Q: A phenylalanine sits on a helix of the target, a response regulatory domain-containing protein from the Rhizobium/Agrobacterium group. How does this 88-residue minibinder meet that ring and its surroundings?

Target: MDIDVQKDRTIVAIAADDAMLRSLAFALGVEGFHVLGCASWRAARPLIAGSVCVIVDVDICRKDADARRSLEDSANRIIVLTDGMPSPEAARNHRLVAKPLEGSDILAEVDRFRRALGTNT

Starting binder: MSERERELREILRDILESIRKNGDEPSRRLLLFLLSFVKNEEEKKVVFKVIAEELKDPKLRIEVIKEIVEHNPRKFGEAALKYAEYFL

The predicted pose of the binder on its target:
């Protein structure tokens, strides 16, 4: 219990581009988050339950049917990094953040999921 | 050199390599995202030094620095002048 896995401080990040994963880790680490970077959906699956949310590059969703199916389950707490053409209809069970990435946009969506955890009794 | 500075330097090199090879907008936007979390003068110095090291083409180098300054002139405007000898 001493190294308590704080769900509200753990983020799973999924992207094929390692520079994107490391940039997310660098940026979110400044805010006190521990980012677990994965190159595939399959590698990330066992980590999702212990995280506040999942940030996934849309390219992962394009290549992996399991990832696309997981977008439909709001329990997975997913933020998709899109190519700048978000459809309002696409955000029924997950959140969207356009690439180019803005720090405030990502942090706002992460904080939204943290607040949801904090309101549970 | 701190671990944070080492991480910044390595990530910067990889992003700048992608910009050099591809010149694409997603790589440039990722650069601006990373730089939005640069905190202090030592890190700003690292940014301009690594840009000068990795982008040897003067035209591309100046384009990237101009984009950085235009995106966040308060953070990088004076720093670009201060460290101009690295990239001019």
């Amino acid at each position: 219990m001493d190294i308590d896995v704080q769900k509200d401080r753990t983020i799973v990040a999924i992207a094929a581009d390692d520079a994107m994963l490391r940039s997310l880790a660098f940026a979110l680490g400044v805010e006190g988050f521990h980012v677990l970077g994965c190159a595939s959906w399959r590698a990330a699956r066992p980590l999702i339950a212990g995280s506040v949310c999942v940030i996934v590059d849309v390219d992962i969703c394009r290549k992996d049917a399991d990832a696309r199916r997981s977008l439909e389950d709001s329990a997975n707490r997913i933020i998709v990094l899109t190519d700048g053409m978000p459809s309002p209809e696409a955000a029924r069970n997950h959140r969207l953040v356009a690439k180019p990435l803005e720090g405030s946009d990502i942090l706002a969506e992460v904080d939204r999921f943290r607040r949801a955890l904090g309101t549970n009794t | 050199m701190s671990e944070r500075e080492r991480e910044l330097r390595e990530i910067l090199r990889d992003i700048l390599e992608s910009i050099r090879k591809n010149g694409d907008e997603p790589s440039r936007r990722l650069l601006l995202f990373l730089l939005s979390f640069v905190k202090n003068e030592e890190e700003k110095k690292v940014v301009f030094k690594v840009i000068a090291e990795e982008l040897k083409d003067p035209k591309l180098r100046i384009e990237v620095i101009k984009e950085i300054v235009e995106h966040n002139p308060r953070k990088f405007g004076e720093a670009a002048l201060k460290y101009a000898e690295y990239f001019l």

A: Structures and outcomes here are all computed predictions, with nothing measured in a lab. The ring is target Phe26, surrounded by binder Arg4, Leu8 and Ile11 from the first helix and Leu34 from the second. Binder Leu30, Phe33 and Phe37 cover neighbouring, largely nonpolar surface, while binder Asp14 forms a salt bridge with target Arg22. Each candidate is compared with the working design, the best binder so far.

Q: Does swapping in E7R with I11V raise, lower or preserve binding?

A: It lowers predicted binding. On the binder's first helix, position 7 only grazes target Phe26 with either charge. Binder Ile11 rests against target Arg22 and Phe26, whereas the shorter valine meets Arg22 and Ser23. Losing the ring contact may be the cost, but the swaps aren't separated.

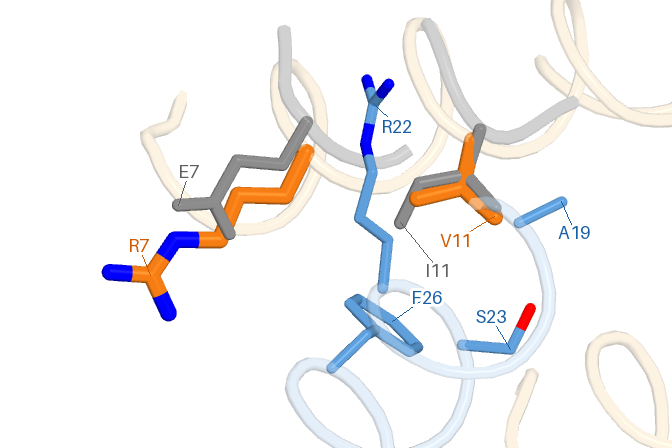
I11V and E7R near target Arg22, Ser23 and Phe26, with old side chains gray, new ones orange and target residues blue. Throughout, dashed lines are the polar contacts of just the one model drawn; only those that persist from model to model count as bonds in the text.

Q: What do E7Q and E10V do to binding?

A: They leave modelled binding about unchanged, and neither is kept. Before and after, these first-helix positions just brush target Phe26 and Arg22, respectively. Neither negative charge appears to contribute much.

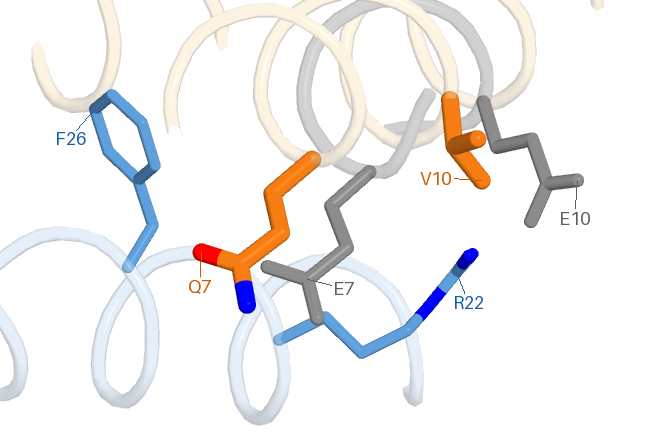
E7Q and E10V beside target Arg22 and Phe26.

Q: Is I15F likely to make the binder stickier?

A: No, it is predicted to be less sticky. Ile15, on the binder's first helix, scarcely reaches target Ala19 and Ser23, while phenylalanine settles against both. Binder Phe37 also gains contact with target Glu31, and binder Lys39 with target Val30. These added contacts don't explain the decline.

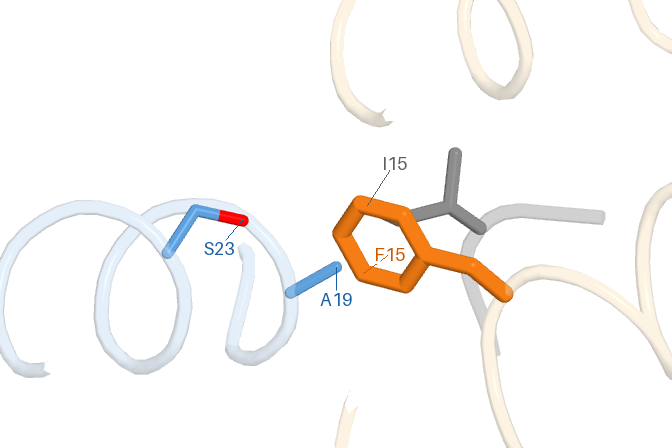
I15F beside target Ala19 and Ser23.

Q: If I11L and L34E were made, would binding suffer?

A: Yes, predicted binding suffers badly. Binder Ile11 and Leu34 flank target Phe26 from different helices, with Ile11 also meeting target Arg22, and the candidate has no reliable bound arrangement. Burying a charged glutamate against the ring is a plausible cause, though the leucine may contribute.

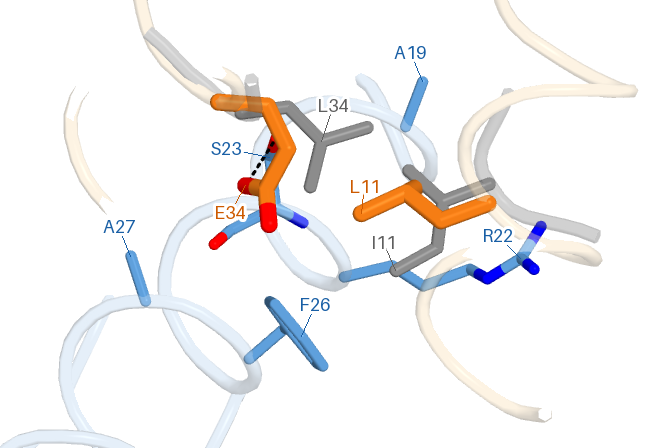
I11L and L34E around target Arg22, Ser23, Phe26 and Ala27.

Q: Does I11M alone make a better binder?

A: No, a worse one by prediction, so the starting sequence remains the working design. Methionine lies against target Arg22 and Phe26 just as isoleucine does, so the contacts offer no explanation. Perhaps the stiffer, branched isoleucine fits this spot better than a flexible chain.

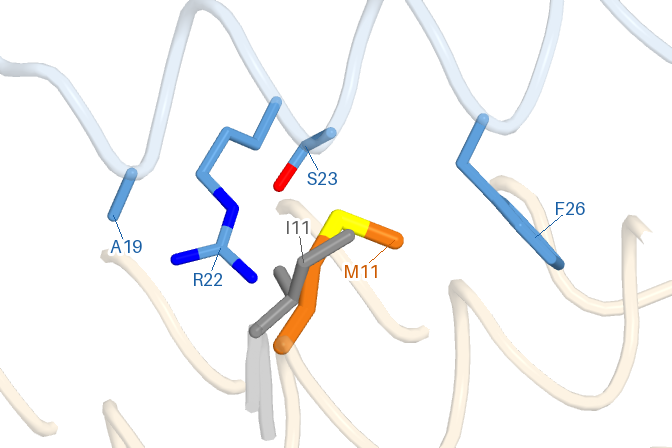
I11M near target Ala19, Arg22, Ser23 and Phe26.

Q: What is your verdict on R29V with F33Q: a help, a hindrance or neither?

A: Neither, really, for computed binding, and the pair is left behind. On the binder's second helix, Arg29 touches target Pro100, and valine adds target Lys99. Binder Phe33 spans target Ser23, Leu24, Leu101, Gly103 and Ile106, while glutamine meets Met20, Pro100 and Leu101. An aromatic ring seems dispensable here, at least in this pairing.

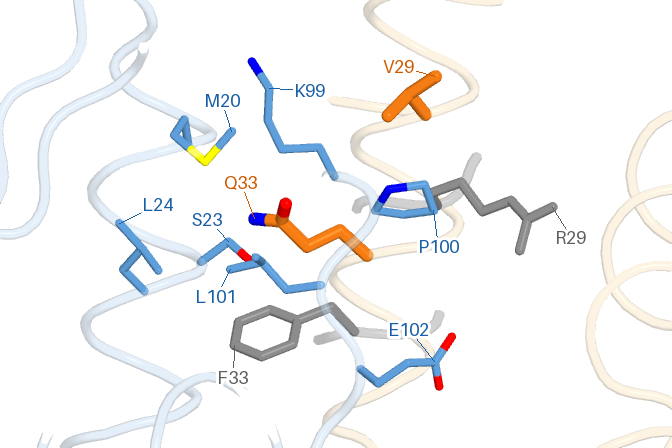
F33Q and R29V near target Met20, Leu24, Lys99, Pro100 and Leu101.

Q: Does F33M with H71N raise, lower or preserve binding?

A: It raises predicted binding, and both swaps enter the working design. Binder Met33 trades phenylalanine's broad footprint for contact with target Leu24 and Pro100. On the binder's fourth helix, His71 has no consistent contact, while asparagine skims target Pro100. Flexible methionine may suit this nonpolar patch, but neither swap can take sole credit.

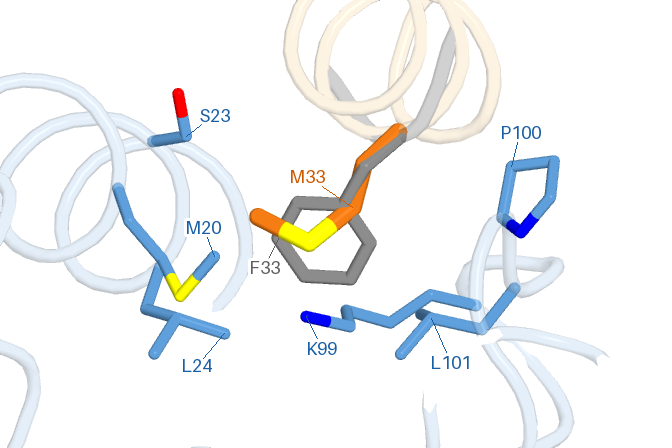
F33M near target Leu24, Pro100 and Leu101, with the old binder overlaid on the new pose.

Q: What does L8K do to binding?

A: It severely impairs modelled binding. Leu8, on the binder's first helix, leans on target Phe26, and with lysine the binder cannot be placed with confidence. A charged tip is probably a poor substitute for leucine's hydrocarbon surface beside the ring.

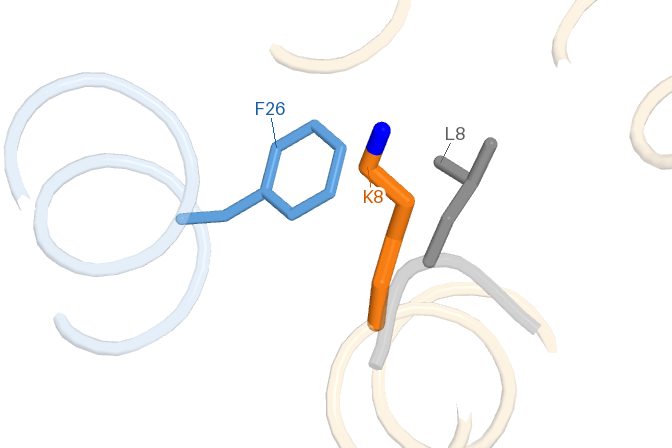
L8K beside target Phe26, with the candidate overlaid on the earlier pose.

Q: Is R4Y likely to make the binder stickier?

A: No, it is expected to be far less sticky. In the working design, first-helix Arg4 lies along target Phe26 and Val30 and hydrogen-bonds to the Phe26 backbone. Tyrosine yields no dependable complex. Its rigid ring may be unable to stand in for arginine's long stem and charged end.

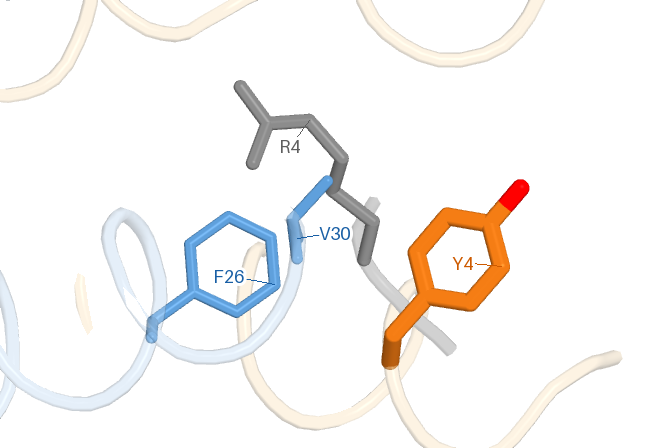
R4Y beside target Phe26 and Val30.

Q: If L30V and L32F were made, would binding suffer?

A: No, predicted binding holds about steady, and the working design stays as it is. Both sit on the binder's second helix. Val30 retains leucine's contacts with target Ala19 and Met20, while Phe32 gives up leucine's contact with target Pro100. A smaller nonpolar residue at 30 therefore looks tolerable, and the contact from 32 nonessential.

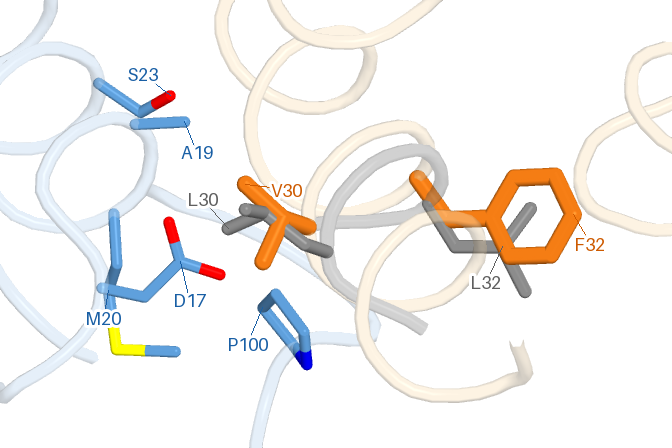
L30V and L32F near target Ala19, Met20 and Pro100.

Q: Does R4F make a better binder?

A: No, a much worse one in the prediction. Phenylalanine's side chain cannot make binder Arg4's hydrogen bond to target Phe26, and no trustworthy placement emerges. Since tyrosine fares similarly, its hydroxyl is unlikely to be the problem.

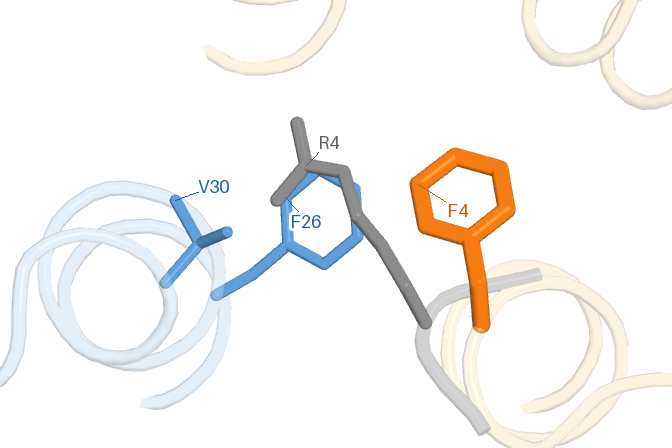
R4F near target Phe26 and Val30, with the candidate overlaid on the earlier pose.

Q: And R4M: a help, a hindrance or neither?

A: A large hindrance to computed binding. Methionine still lies along target Phe26 and Val30, but the backbone hydrogen bond goes, and binder Leu34 and Phe37 lose touch with Phe26. All three replacements lack arginine's charged guanidinium group, which suggests that nonpolar bulk alone is insufficient here.

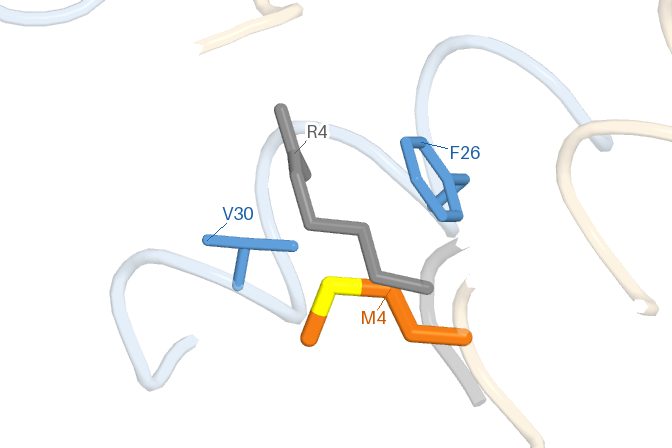
R4M beside target Phe26 and Val30.

Q: Does I11Q with S36I raise, lower or preserve binding?

A: It sharply lowers predicted binding, leaving the binder's position uncertain. Glutamine puts a polar amide where binder Ile11 meets target Arg22 and Phe26. On the second helix, isoleucine replaces binder Ser36, which hydrogen-bonds to the backbone of target Leu101 and touches Glu102. Either change in chemistry could be responsible.

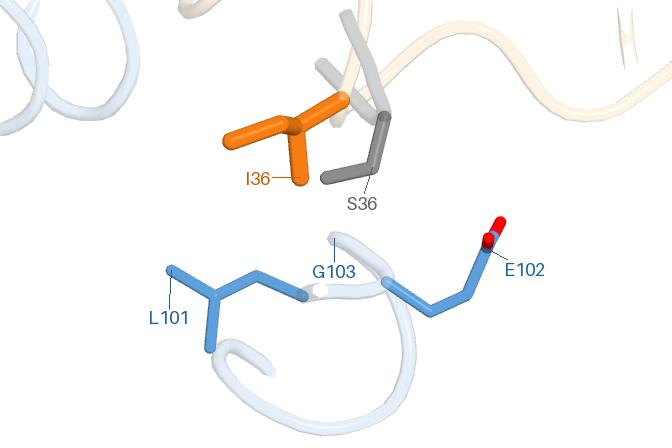
S36I beside target Leu101, Glu102 and Gly103.

Q: What does F37R do to binding?

A: It greatly impairs expected binding. Phe37, on the binder's second helix, nestles among target Phe26, Ala27, Leu101 and Gly103, and arginine gives no credible docked structure. This largely nonpolar patch probably offers little to compensate a buried charge.

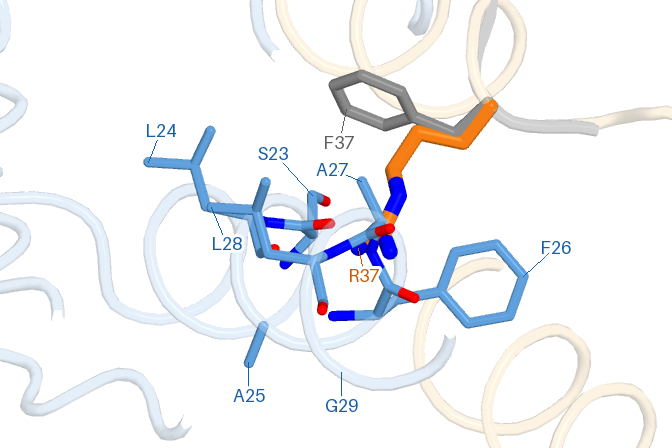
F37R near target Leu24, Phe26, Ala27 and Leu28, with the candidate overlaid on the earlier pose.

Q: Is F76Y likely to make the binder stickier?

A: Yes, it is predicted to be stickier, and Tyr76 joins the working design. This position on the binder's fifth helix makes no lasting target contact with either residue, so contacts don't explain the gain. The added hydroxyl might act through the binder's own fold.

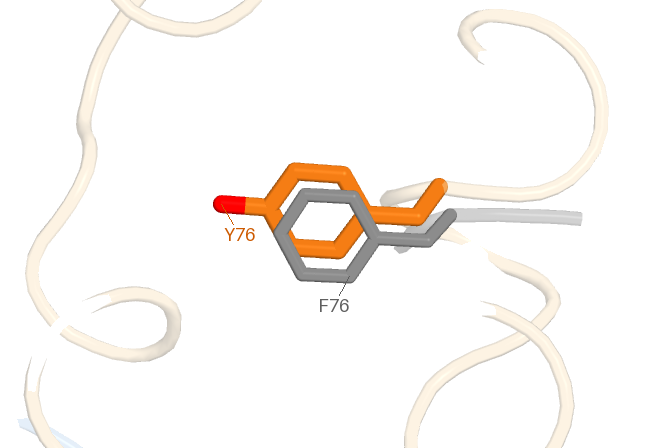
F76Y, with no target residue close enough to be drawn.

Q: If L30I and V38L were made, would binding suffer?

A: No, modelled binding actually improves, and both are kept. Binder Ile30 retains leucine's contacts with target Ala19 and Met20 and adds Asp17. In a binder loop, Leu38 grazes target Phe26, where valine has no regular contact.

Elsewhere, binder Glu7 settles against target Phe26, binder Met33 reaches target Ile106, and binder Ser36 hydrogen-bonds to target Gly103's backbone. Binder Ile15 leaves target Ala19, and binder Arg4 and Arg29 lose hydrogen bonds to the backbones of target Phe26 and Asp83, respectively. The gain may reflect this wider resettling, and Arg4's hydrogen bond is apparently not essential.

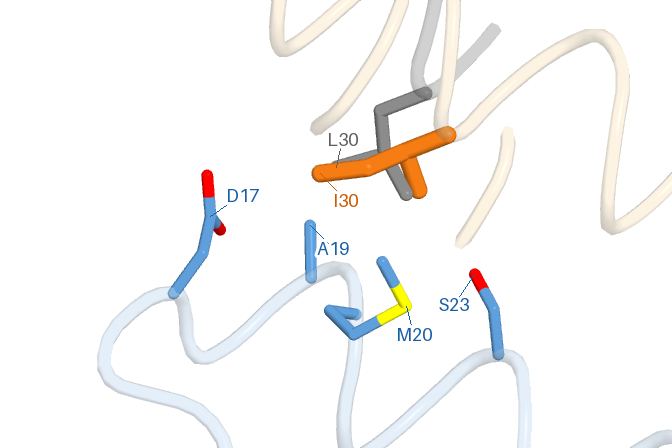
L30I near target Asp17, Ala19, Met20 and Ser23.

Q: Does P26N make a better binder?

A: Yes, by prediction it does, and the swap is kept. Pro26, on the binder's second helix, has no stable target contact, whereas asparagine's amide hydrogen-bonds to target Asp17. Binder Arg29 also gains a salt bridge with target Asp57 and hydrogen bonds to the backbones of target Leu81 and Thr82. Both the new donor and the removal of proline's backbone constraint may help engage this acidic region.

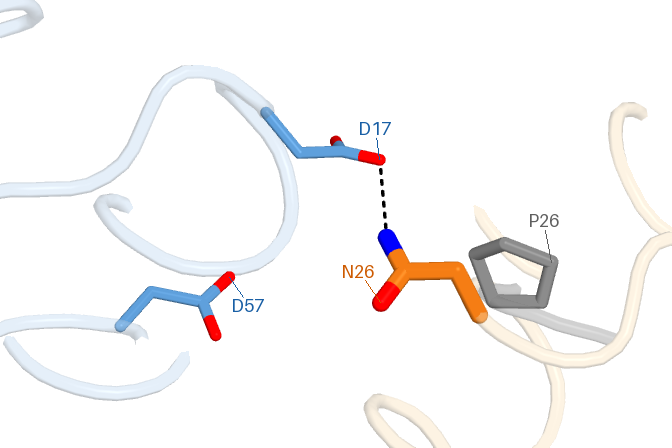
P26N with target Asp17 and Asp57.

Q: Which design comes out best overall?

A: The one carrying P26N, L30I, F33M, V38L, H71N and F76Y. Its predicted binding is far better than the starting binder's, and its interface is modelled with confidence.

Final binder: MSERERELREILRDILESIRKNGDENSRRILLMLLSFLKNEEEKKVVFKVIAEELKDPKLRIEVIKEIVENNPRKYGEAALKYAEYFL

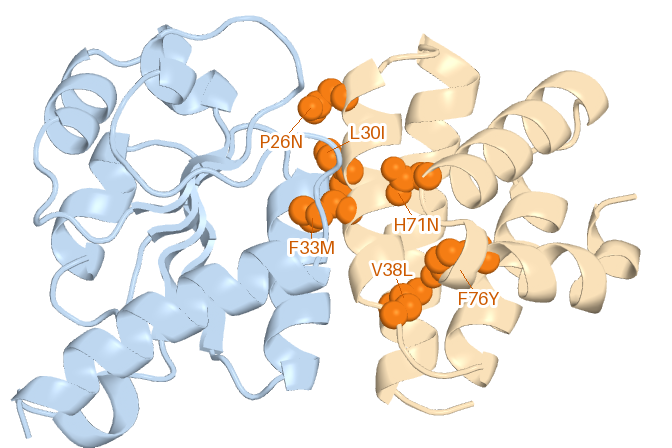
The whole final complex, with the target pale blue, the binder pale orange and side chains that differ from the start as orange spheres.

Q: What does this target want from a binder?

A: The predictions favor a nonpolar centre with polar partners around it. At target Phe26, they favor binder Leu8 and Ile11, plus arginine at 4 over the aromatic residues tried or methionine. Along the second helix, they favor a branched nonpolar residue at 30 against target Ala19 and Met20, and Phe37 against target Ala27 and Ile106. Position 33 seems more permissive, with methionine favored alongside Asn71.

Around that centre, the favored design pairs binder Asn26 with target Asp17 and small, polar binder Ser36 with the target backbone. Binder Asp14, Arg29 and Lys39 form salt bridges with target Arg22, Asp57 and Glu31, respectively, though no candidate isolates their value. Binder Tyr76 is favored without a steady contact.

The predictions disfavor positive charge at binder positions 8 and 37, phenylalanine at 15, and every candidate that replaces Ile11. Glutamate at 34 and isoleucine at 36 are also suspect, though each appears only alongside an Ile11 swap.